Target, a plasmid stabilization system protein: MVTVAYHPHFEKTIRKISDARVREHVKQQIIKVIENPSTGKPMRYCRKQTREVYIPPFRLSYWYDKRQDTIVFLALYHKDEQ

Starting nanobody, numbered sequentially along the chain: QVQLQESGGGSVQAGGSLRLSCVASGSVFSIFTMDWYRQAPGKQRELVAGISNTGSTKYGDFVKGRFTISRDNAKNTVYLQMDSLKPEDTAVYYCAAILFPWRSEDDYYWGHGTQVTVSS

Folding the sequences together gives this model.
């Protein structure tokens, strides 16, 4: 059973999303990542074990530790805000 | 998508007990907060009980210790044990699921409902 946590910054960001279609896309990507944590592309020069999926126009970053079977959702951000 | 199916409803005499079940499919059940809501004819839908992904519980004020929510993540199932039933508990009971970060009603996944009828 995978352990899932949400970073407070991530929570604040997604609570501000007013568009229901965008919220549904974010929900489906969260579920997809939990079902297959390796789906996101590894981030090369960032925090170790960090991965990213694209939810146009946003990116969703998360940390995944295979040994602990643990996911932490870190941020949802626009490409220009990196 | 999460799909939810309730069962265990029916008719019972006042003072009796029922156990409702809700089975979830199509997702990882363990990450959802699971709630039971009810709606009687002509009334608004109201929270009966909820259980978070970490096991924290909450109850509507009208429950007054009569109902117990629990979950079994291995079976993708949430339960509502209803004891000391009263005629005013008569309603359609709905299972609902939501990811922790959202609390808008639009973000809930809903079951089809199961009827509970309590006779005097």
């Amino acid at each position: 059973m995978v352990t899932v946590a949400y970073h407070p910054h991530f929570e604040k960001t997604i609570r501000k999303i007013s568009d229901a279609r965008v919220r549904e896309h974010v929900k489906q990507q969260i579920i997809k990542v939990i079902e297959n944590p390796s789906t996101g592309k590894p981030m090369r020069y960032c925090r170790k074990q960090t991965r990213e999926v694209y939810i146009p126009p946003f990116r969703l970053s998360y940390w995944y530790d295979k040994r602990q079977d643990t996911i932490v959702f870190l941020a949802l951000y626009h490409k220009d805000e990196q | 998508q999460v799909q939810l199916q309730e069962s265990g409803g029916g008719s019972v005499q006042a003072g009796g007990s029922l156990r409702l079940s809700c089975v979830a499919s199509g997702s990882v059940f363990s990450i959802f907060t699971m709630d039971w809501y009810r709606q009687a004819p002509g009334k608004q839908r109201e929270l009966v009980a909820g259980i978070s992904n970490t096991g924290s519980t909450k109850y509507g004020d009208f429950v007054k210790g009569r109902f117990t929510i629990s979950r079994d993540n291995a079976k993708n199932t949430v339960y509502l044990q209803m004891d000391s039933l009263k005629p005013e508990d008569t309603a359609v009971y709905y299972c609902a699921a939501i990811l922790f970060p959202w609390r808008s009603e639009d973000d809930y996944y809903w079951g089809h409902g199961t009827q509970v009828t309590v006779s005097s």

All structures and outcomes here were computed by a prediction model rather than measured, and may not reflect real binding.

## Trial 1: L99Y

L99, in the nanobody's CDR3, lay against K27 on a target helix. With tyrosine there, binding was predicted to be poorer than for the starting design, which remained the template for further mutations. The variant could not be placed reliably, though a hydroxyl may be unwelcome so near the target's hydrophobic I30 and I31.

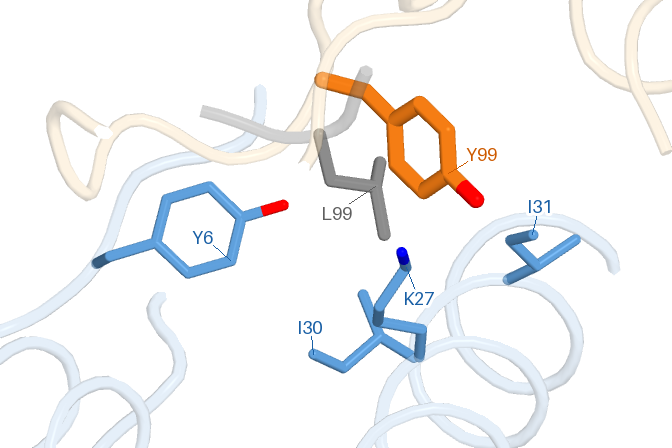
L99Y near target Y6, K27, I30 and I31, with the old side chain gray, the new one orange and target residues blue. These views use one predicted model apiece and draw its polar contacts as dashes; the discussion ignores those that don't recur across predictions.

## Trial 2: Y109R

Y109 of CDR3 only grazed target E24, K27 and I31. According to the prediction, the arginine variant bound worse than the template. It had no dependable pose, so repulsion from K27 is only a possible explanation.

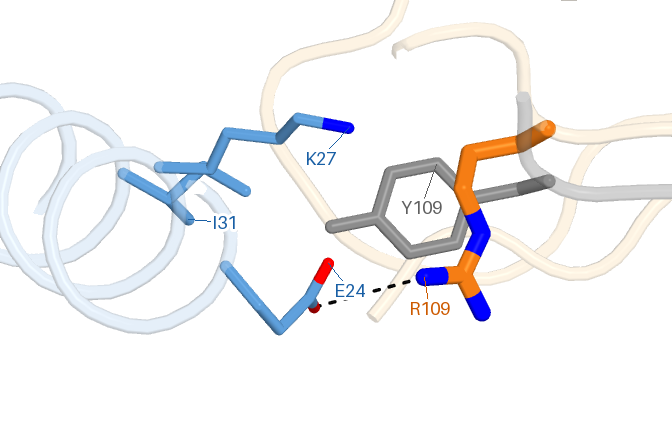
Y109R with target E24, K27 and I31.

## Trial 3: R103N

R103N removed a CDR3 positive charge that sat close to the target's R15. Predicted binding hardly changed, and the template was kept. N103 found no lasting partner, while nearby nanobody contacts shifted toward target Y6 and E11 and away from K27. The like-charge pairing apparently cost little.

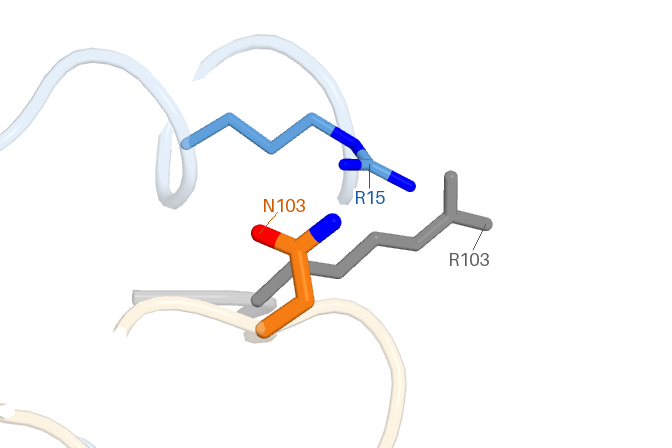
R103N beside target R15.

## Trial 4: D107H

D107 in CDR3 formed salt bridges with target R23 and K27, and its backbone hydrogen-bonded to K27. Set against the template, the histidine variant was predicted to be inferior. No trustworthy pose emerged, probably because a largely neutral ring cannot replace a carboxylate between basic side chains.

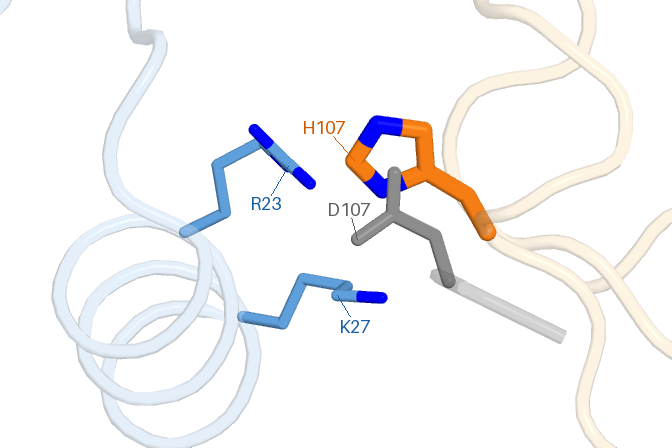
D107H with target R23 and K27.

## Trial 5: I31L+F100L

The nanobody's I31, in CDR1, touched target V4 and I34, while F100 in CDR3 rested on Y6 and E11. The predicted binding of the double leucine variant was about unchanged, and it was not adopted. L31 kept the same partners, and L100 traded the ring's packing for a backbone hydrogen bond to Y6. An aromatic at 100 seemed dispensable.

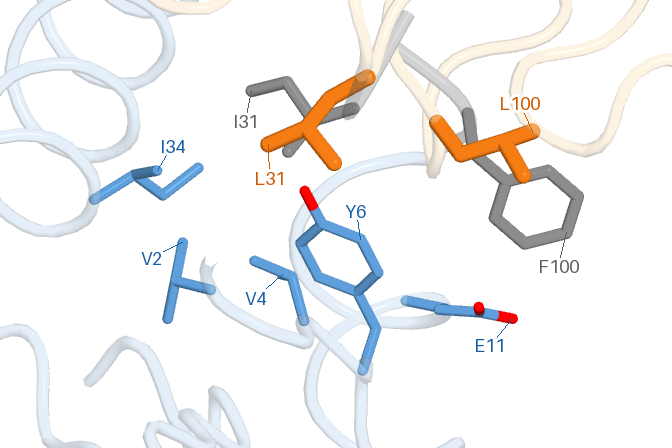
I31L+F100L among target V2, V4, Y6, E11 and I34.

## Trial 6: F100P

F100P replaced the ring lying on target Y6 and E11 with proline. With it in place, the target was predicted to be engaged better, and the variant became the template. P100 only brushed Y6 and R15, and the nanobody's D107 shifted its packing from R23 to K27. The contacts do not explain the gain; proline next to P101 may have stiffened CDR3 in a useful shape.

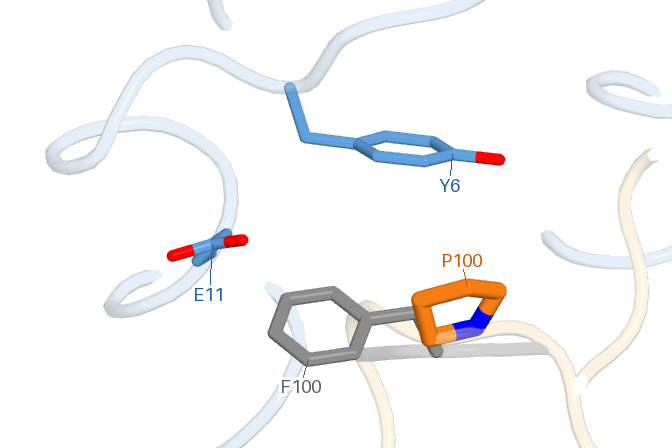
F100P with target Y6 and E11.

## Trial 7: S27G

S27 in CDR1 hydrogen-bonded to target E35. With glycine substituted, binding was expected to be comparable, so the template stood. G27 made only faint contact with target I31 and E35, while the nanobody's V28 settled against E35. The hydrogen bond was probably worth little.

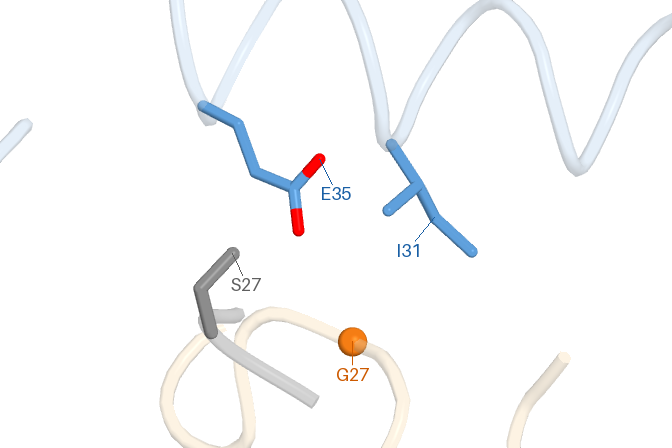
S27G near target I31 and E35, with the old binder laid onto the new pose.

## Trial 8: I31M+L99Q

The nanobody's I31 contacted target V4 and I34, and L99 contacted K27. The prediction had this variant binding worse than the template. M31 retained only I34, and Q99 skimmed target K27, I30 and I31. The nanobody also lost D107's backbone bond to K27 and Y109's contact with E24. A polar amide may suit this greasy helix face poorly, but either mutation could have been responsible.

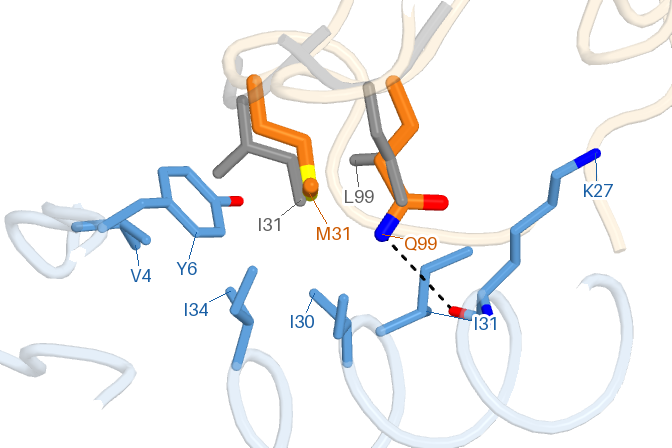
I31M+L99Q with target V4, Y6, K27, I30, I31 and I34.

## Trial 9: R103K

Next came R103K, at an arginine that now leaned on target R15 despite their shared charge. It made no real difference to predicted binding and was not kept. Lysine reproduced both the contact and the charge, suggesting that the guanidinium group was not needed.

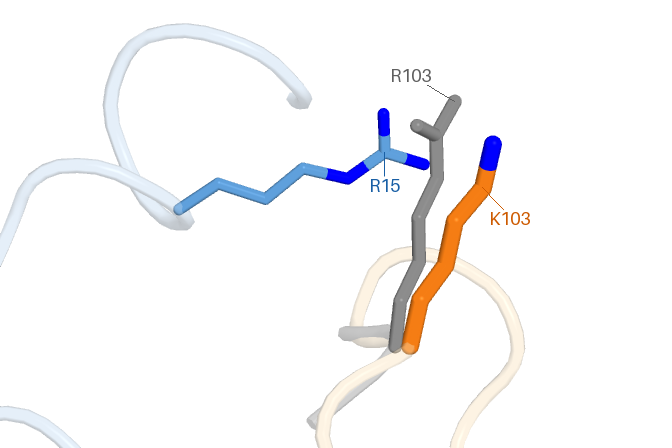
R103K beside target R15.

## Trial 10: V28T+W102F

V28 in CDR1 touched target I31 and I34, while W102 in CDR3 sat between helices, against I14, V26, K27 and I30. In the computed comparison, this variant was indistinguishable from the template, which stayed. T28 only grazed I34 and E35, whereas F102 kept the tryptophan's partners and added R23. The nanobody's P101 reached F10 but lost a backbone bond to R15. The smaller ring appeared adequate, although opposing effects could have cancelled.

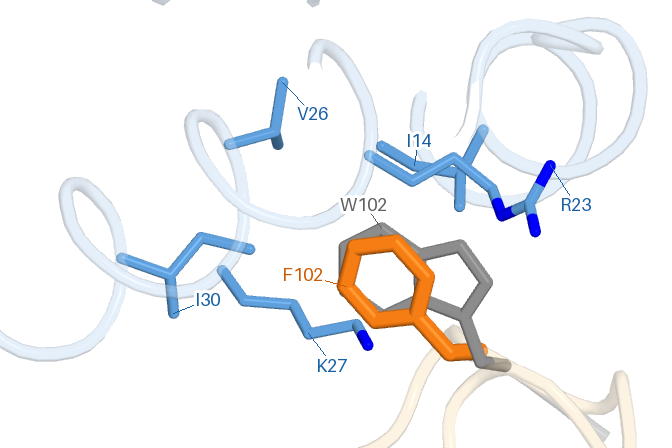
W102F among target I14, R23, V26, K27 and I30.

## Trial 11: D107Q

D107Q put a neutral amide in place of the carboxylate paired with target R23 and K27. Predicted binding was greatly weakened relative to the template, and the pose became uncertain. Glutamine can still form hydrogen bonds, so the missing charge, or perhaps the added length, was the likely problem.

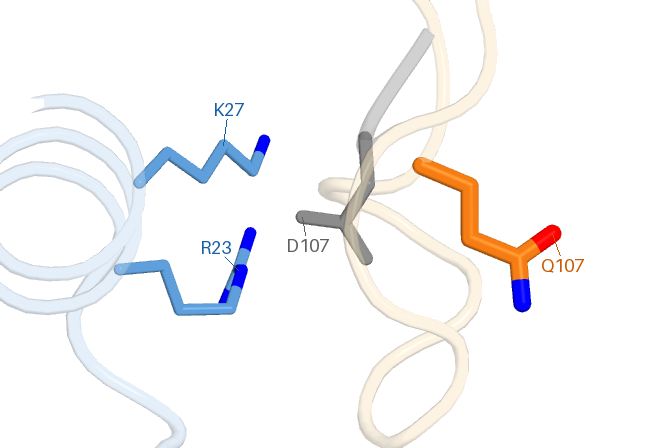
D107Q with target R23 and K27, the variant laid onto the template's pose.

## Trial 12: D107Y

D107Y offered a large aromatic to the aspartate's partners, target R23 and K27. With it in place, the modelled engagement was far worse than the template's, again without a reliable pose. Histidine, glutamine and tyrosine all pointed to a need for a compact, negatively charged residue here.

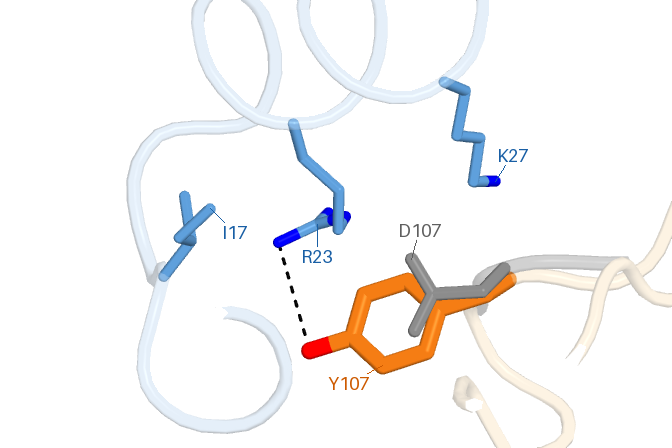
D107Y near target I17, R23 and K27.

## Trial 13: L99V+R103N

In the template, L99 rested on target K27 and R103 on R15. With both mutated, binding was expected to be poorer. V99 touched target I31 instead of K27, N103 scarcely reached R15, and the nanobody's Y109 left E24. R103N alone had been neutral on the starting design, so suspicion fell on the shorter valine, though it was not tested separately.

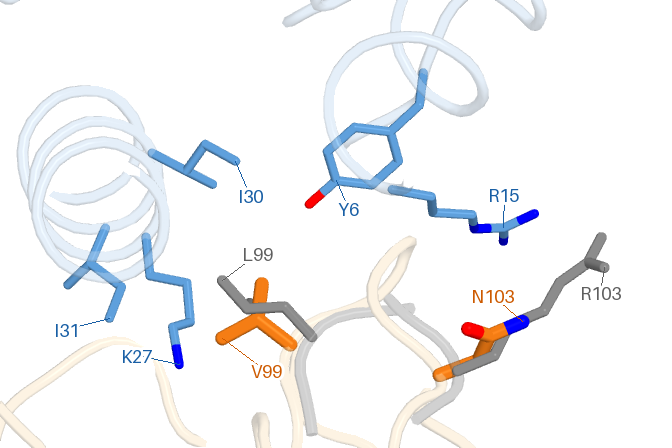
L99V+R103N with target Y6, R15, K27, I30 and I31.

## Trial 14: I31A+W102F

This pair shrank the nanobody's I31, which lay on target V4 and I34, and W102, which lay on I14, V26, K27 and I30. According to the prediction, the variant bound better, and it became the template. A31 kept I34, while F102 contacted I14, R23, K27 and I30. The nanobody's P101 gained F10, V28 gained E35, and Y109 moved from E24 to K27. Smaller side chains may have let the loops seat differently. W102F had been neutral alongside V28T, but neither mutation here was tested alone.

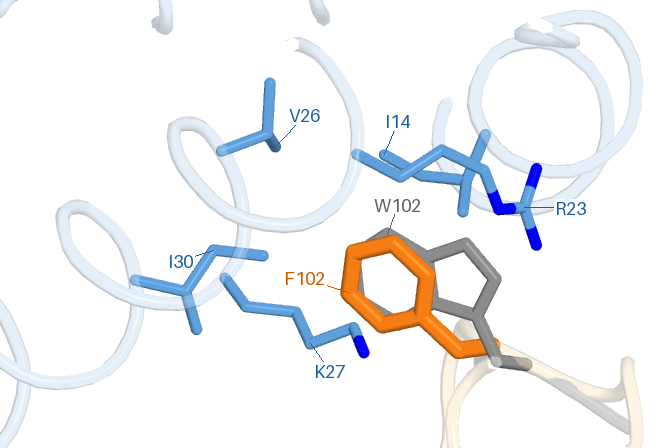
W102F with target I14, R23, V26, K27 and I30.

## Trial 15: S30A

S30A removed the hydroxyl from a CDR1 residue touching M1 at the target's N terminus. Predicted binding was essentially unaffected, and serine stayed. Alanine kept the M1 contact, so the hydroxyl seemed to contribute little in this template.

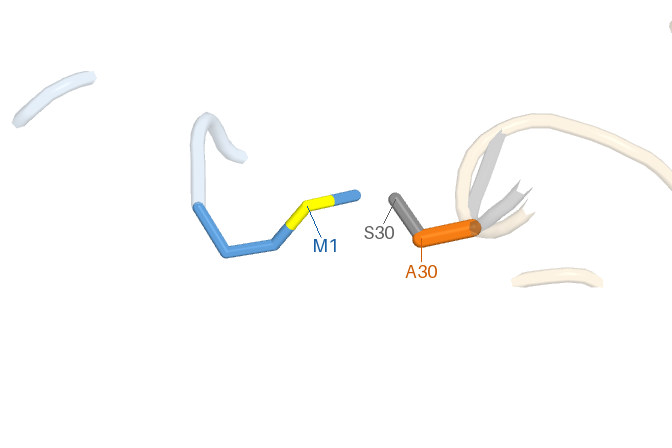
S30A beside target M1.

## Trial 16: L99F

L99 now rested on target I30 rather than K27. Compared with the template, the phenylalanine variant was predicted to be superior, and it took over. F99 spanned target K27, I30 and I31. CDR1 also shifted: S30 hydrogen-bonded to the backbone of target V2, and A31 touched V4 and bonded through its backbone to Y6, while S27 and V28 let go of E35.

A broad nonpolar ring probably covered this helix face better than leucine. Tyrosine's earlier loss could reflect its hydroxyl or the different template.

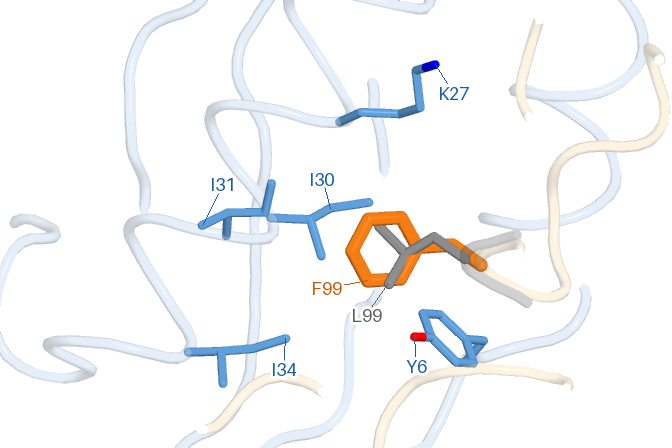
L99F with target Y6, K27, I30, I31 and I34.

## Trial 17: F102I+R103A

F102 was nestled among target I14, R23, V26, K27 and I30, and R103 leaned on R15. The predicted binding of this variant was much weaker than the template's. I102 held only I14, and A103 hardly met R15. Despite a few new contacts elsewhere, the nanobody's P101 lost F10 and I14, and D106 lost its salt bridge to R23. Since position 103 had tolerated asparagine and lysine, losing the ring at 102 was the likelier cause, though this was not isolated.

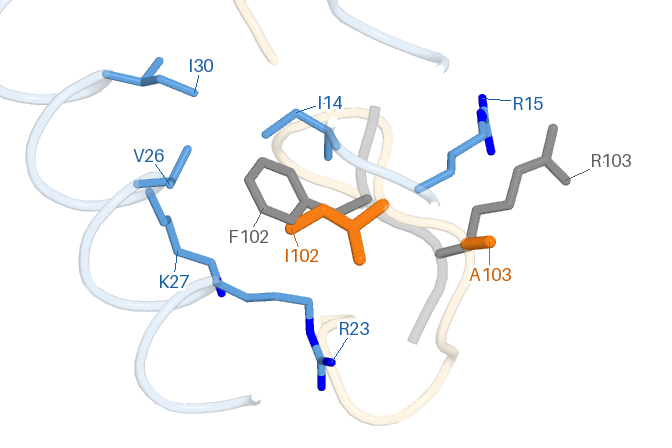
F102I+R103A with target I14, R15, R23, V26, K27 and I30.

## Trial 18: S104N

S104 in CDR3 just reached target R23. With asparagine there, the target was predicted to be engaged about as well as by the template, which was retained. N104 lay against R23 and hydrogen-bonded to it, perhaps adding little because nanobody aspartates already held that arginine.

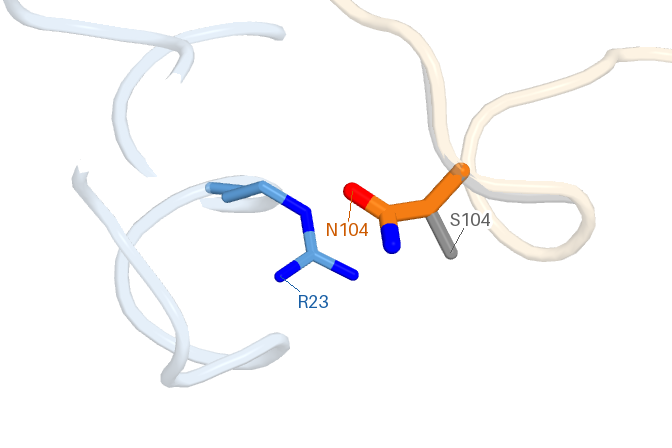
S104N beside target R23.

## Trial 19: S30T+S104N

S30 hydrogen-bonded to the backbone of target V2, and S104 was at the fringe of R23. With both mutations made, binding was expected to be better, and both were kept. T30 preserved the V2 bond and added contact with M1, plausibly through its extra methyl, while N104 again bonded to R23. Because S104N alone had been neutral on this template, the gain likely came from S30T or from the combination.

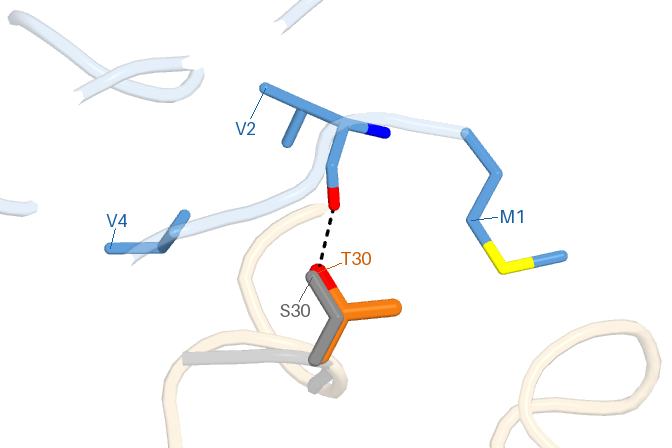
S30T with target M1, V2 and V4.

## What this target wants

The best design carried S30T+I31A+L99F+F100P+W102F+S104N. It had a confidently modelled interface and was predicted to bind far better than the starting nanobody.

Its sequence: QVQLQESGGGSVQAGGSLRLSCVASGSVFTAFTMDWYRQAPGKQRELVAGISNTGSTKYGDFVKGRFTISRDNAKNTVYLQMDSLKPEDTAVYYCAAIFPPFRNEDDYYWGHGTQVTVSS

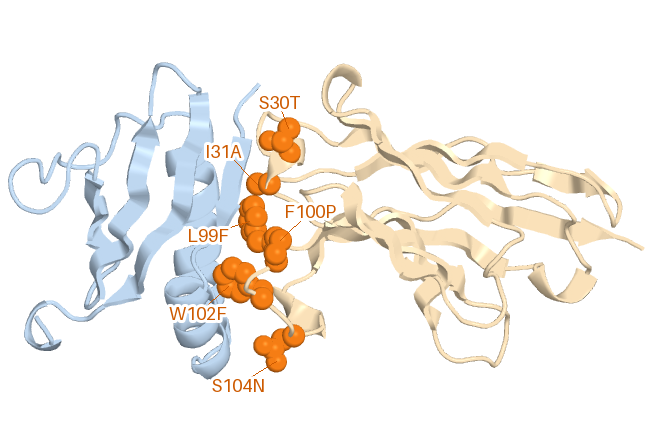
The whole final complex, with the target pale blue, the binder pale orange and side chains that differ from the start as orange spheres.

The predictions favored an interface carried mainly by CDR3. Position 102 wanted an aromatic ring among target I14, R23, V26, K27 and I30, and position 99 a phenylalanine across target K27, I30 and I31. Between them, proline was favored at 100, and P101 lay against target Y6, F10, E11 and I14. The clearest requirement was aspartate at 107, facing target R23 and K27, with D106 and N104 also engaging R23.

In CDR1, the favored design had compact residues along the target's N-terminal segment: threonine at 30 against M1 and V2, and alanine at 31 against V4 and Y6. Nanobody positions 27 and 103 looked tolerant.

The predictions argued most strongly against replacing D107 with a neutral residue, and also against tyrosine at 99 and arginine at 109. Glutamine or valine at 99 and isoleucine at 102 looked unfavorable too, although each was seen only alongside another mutation.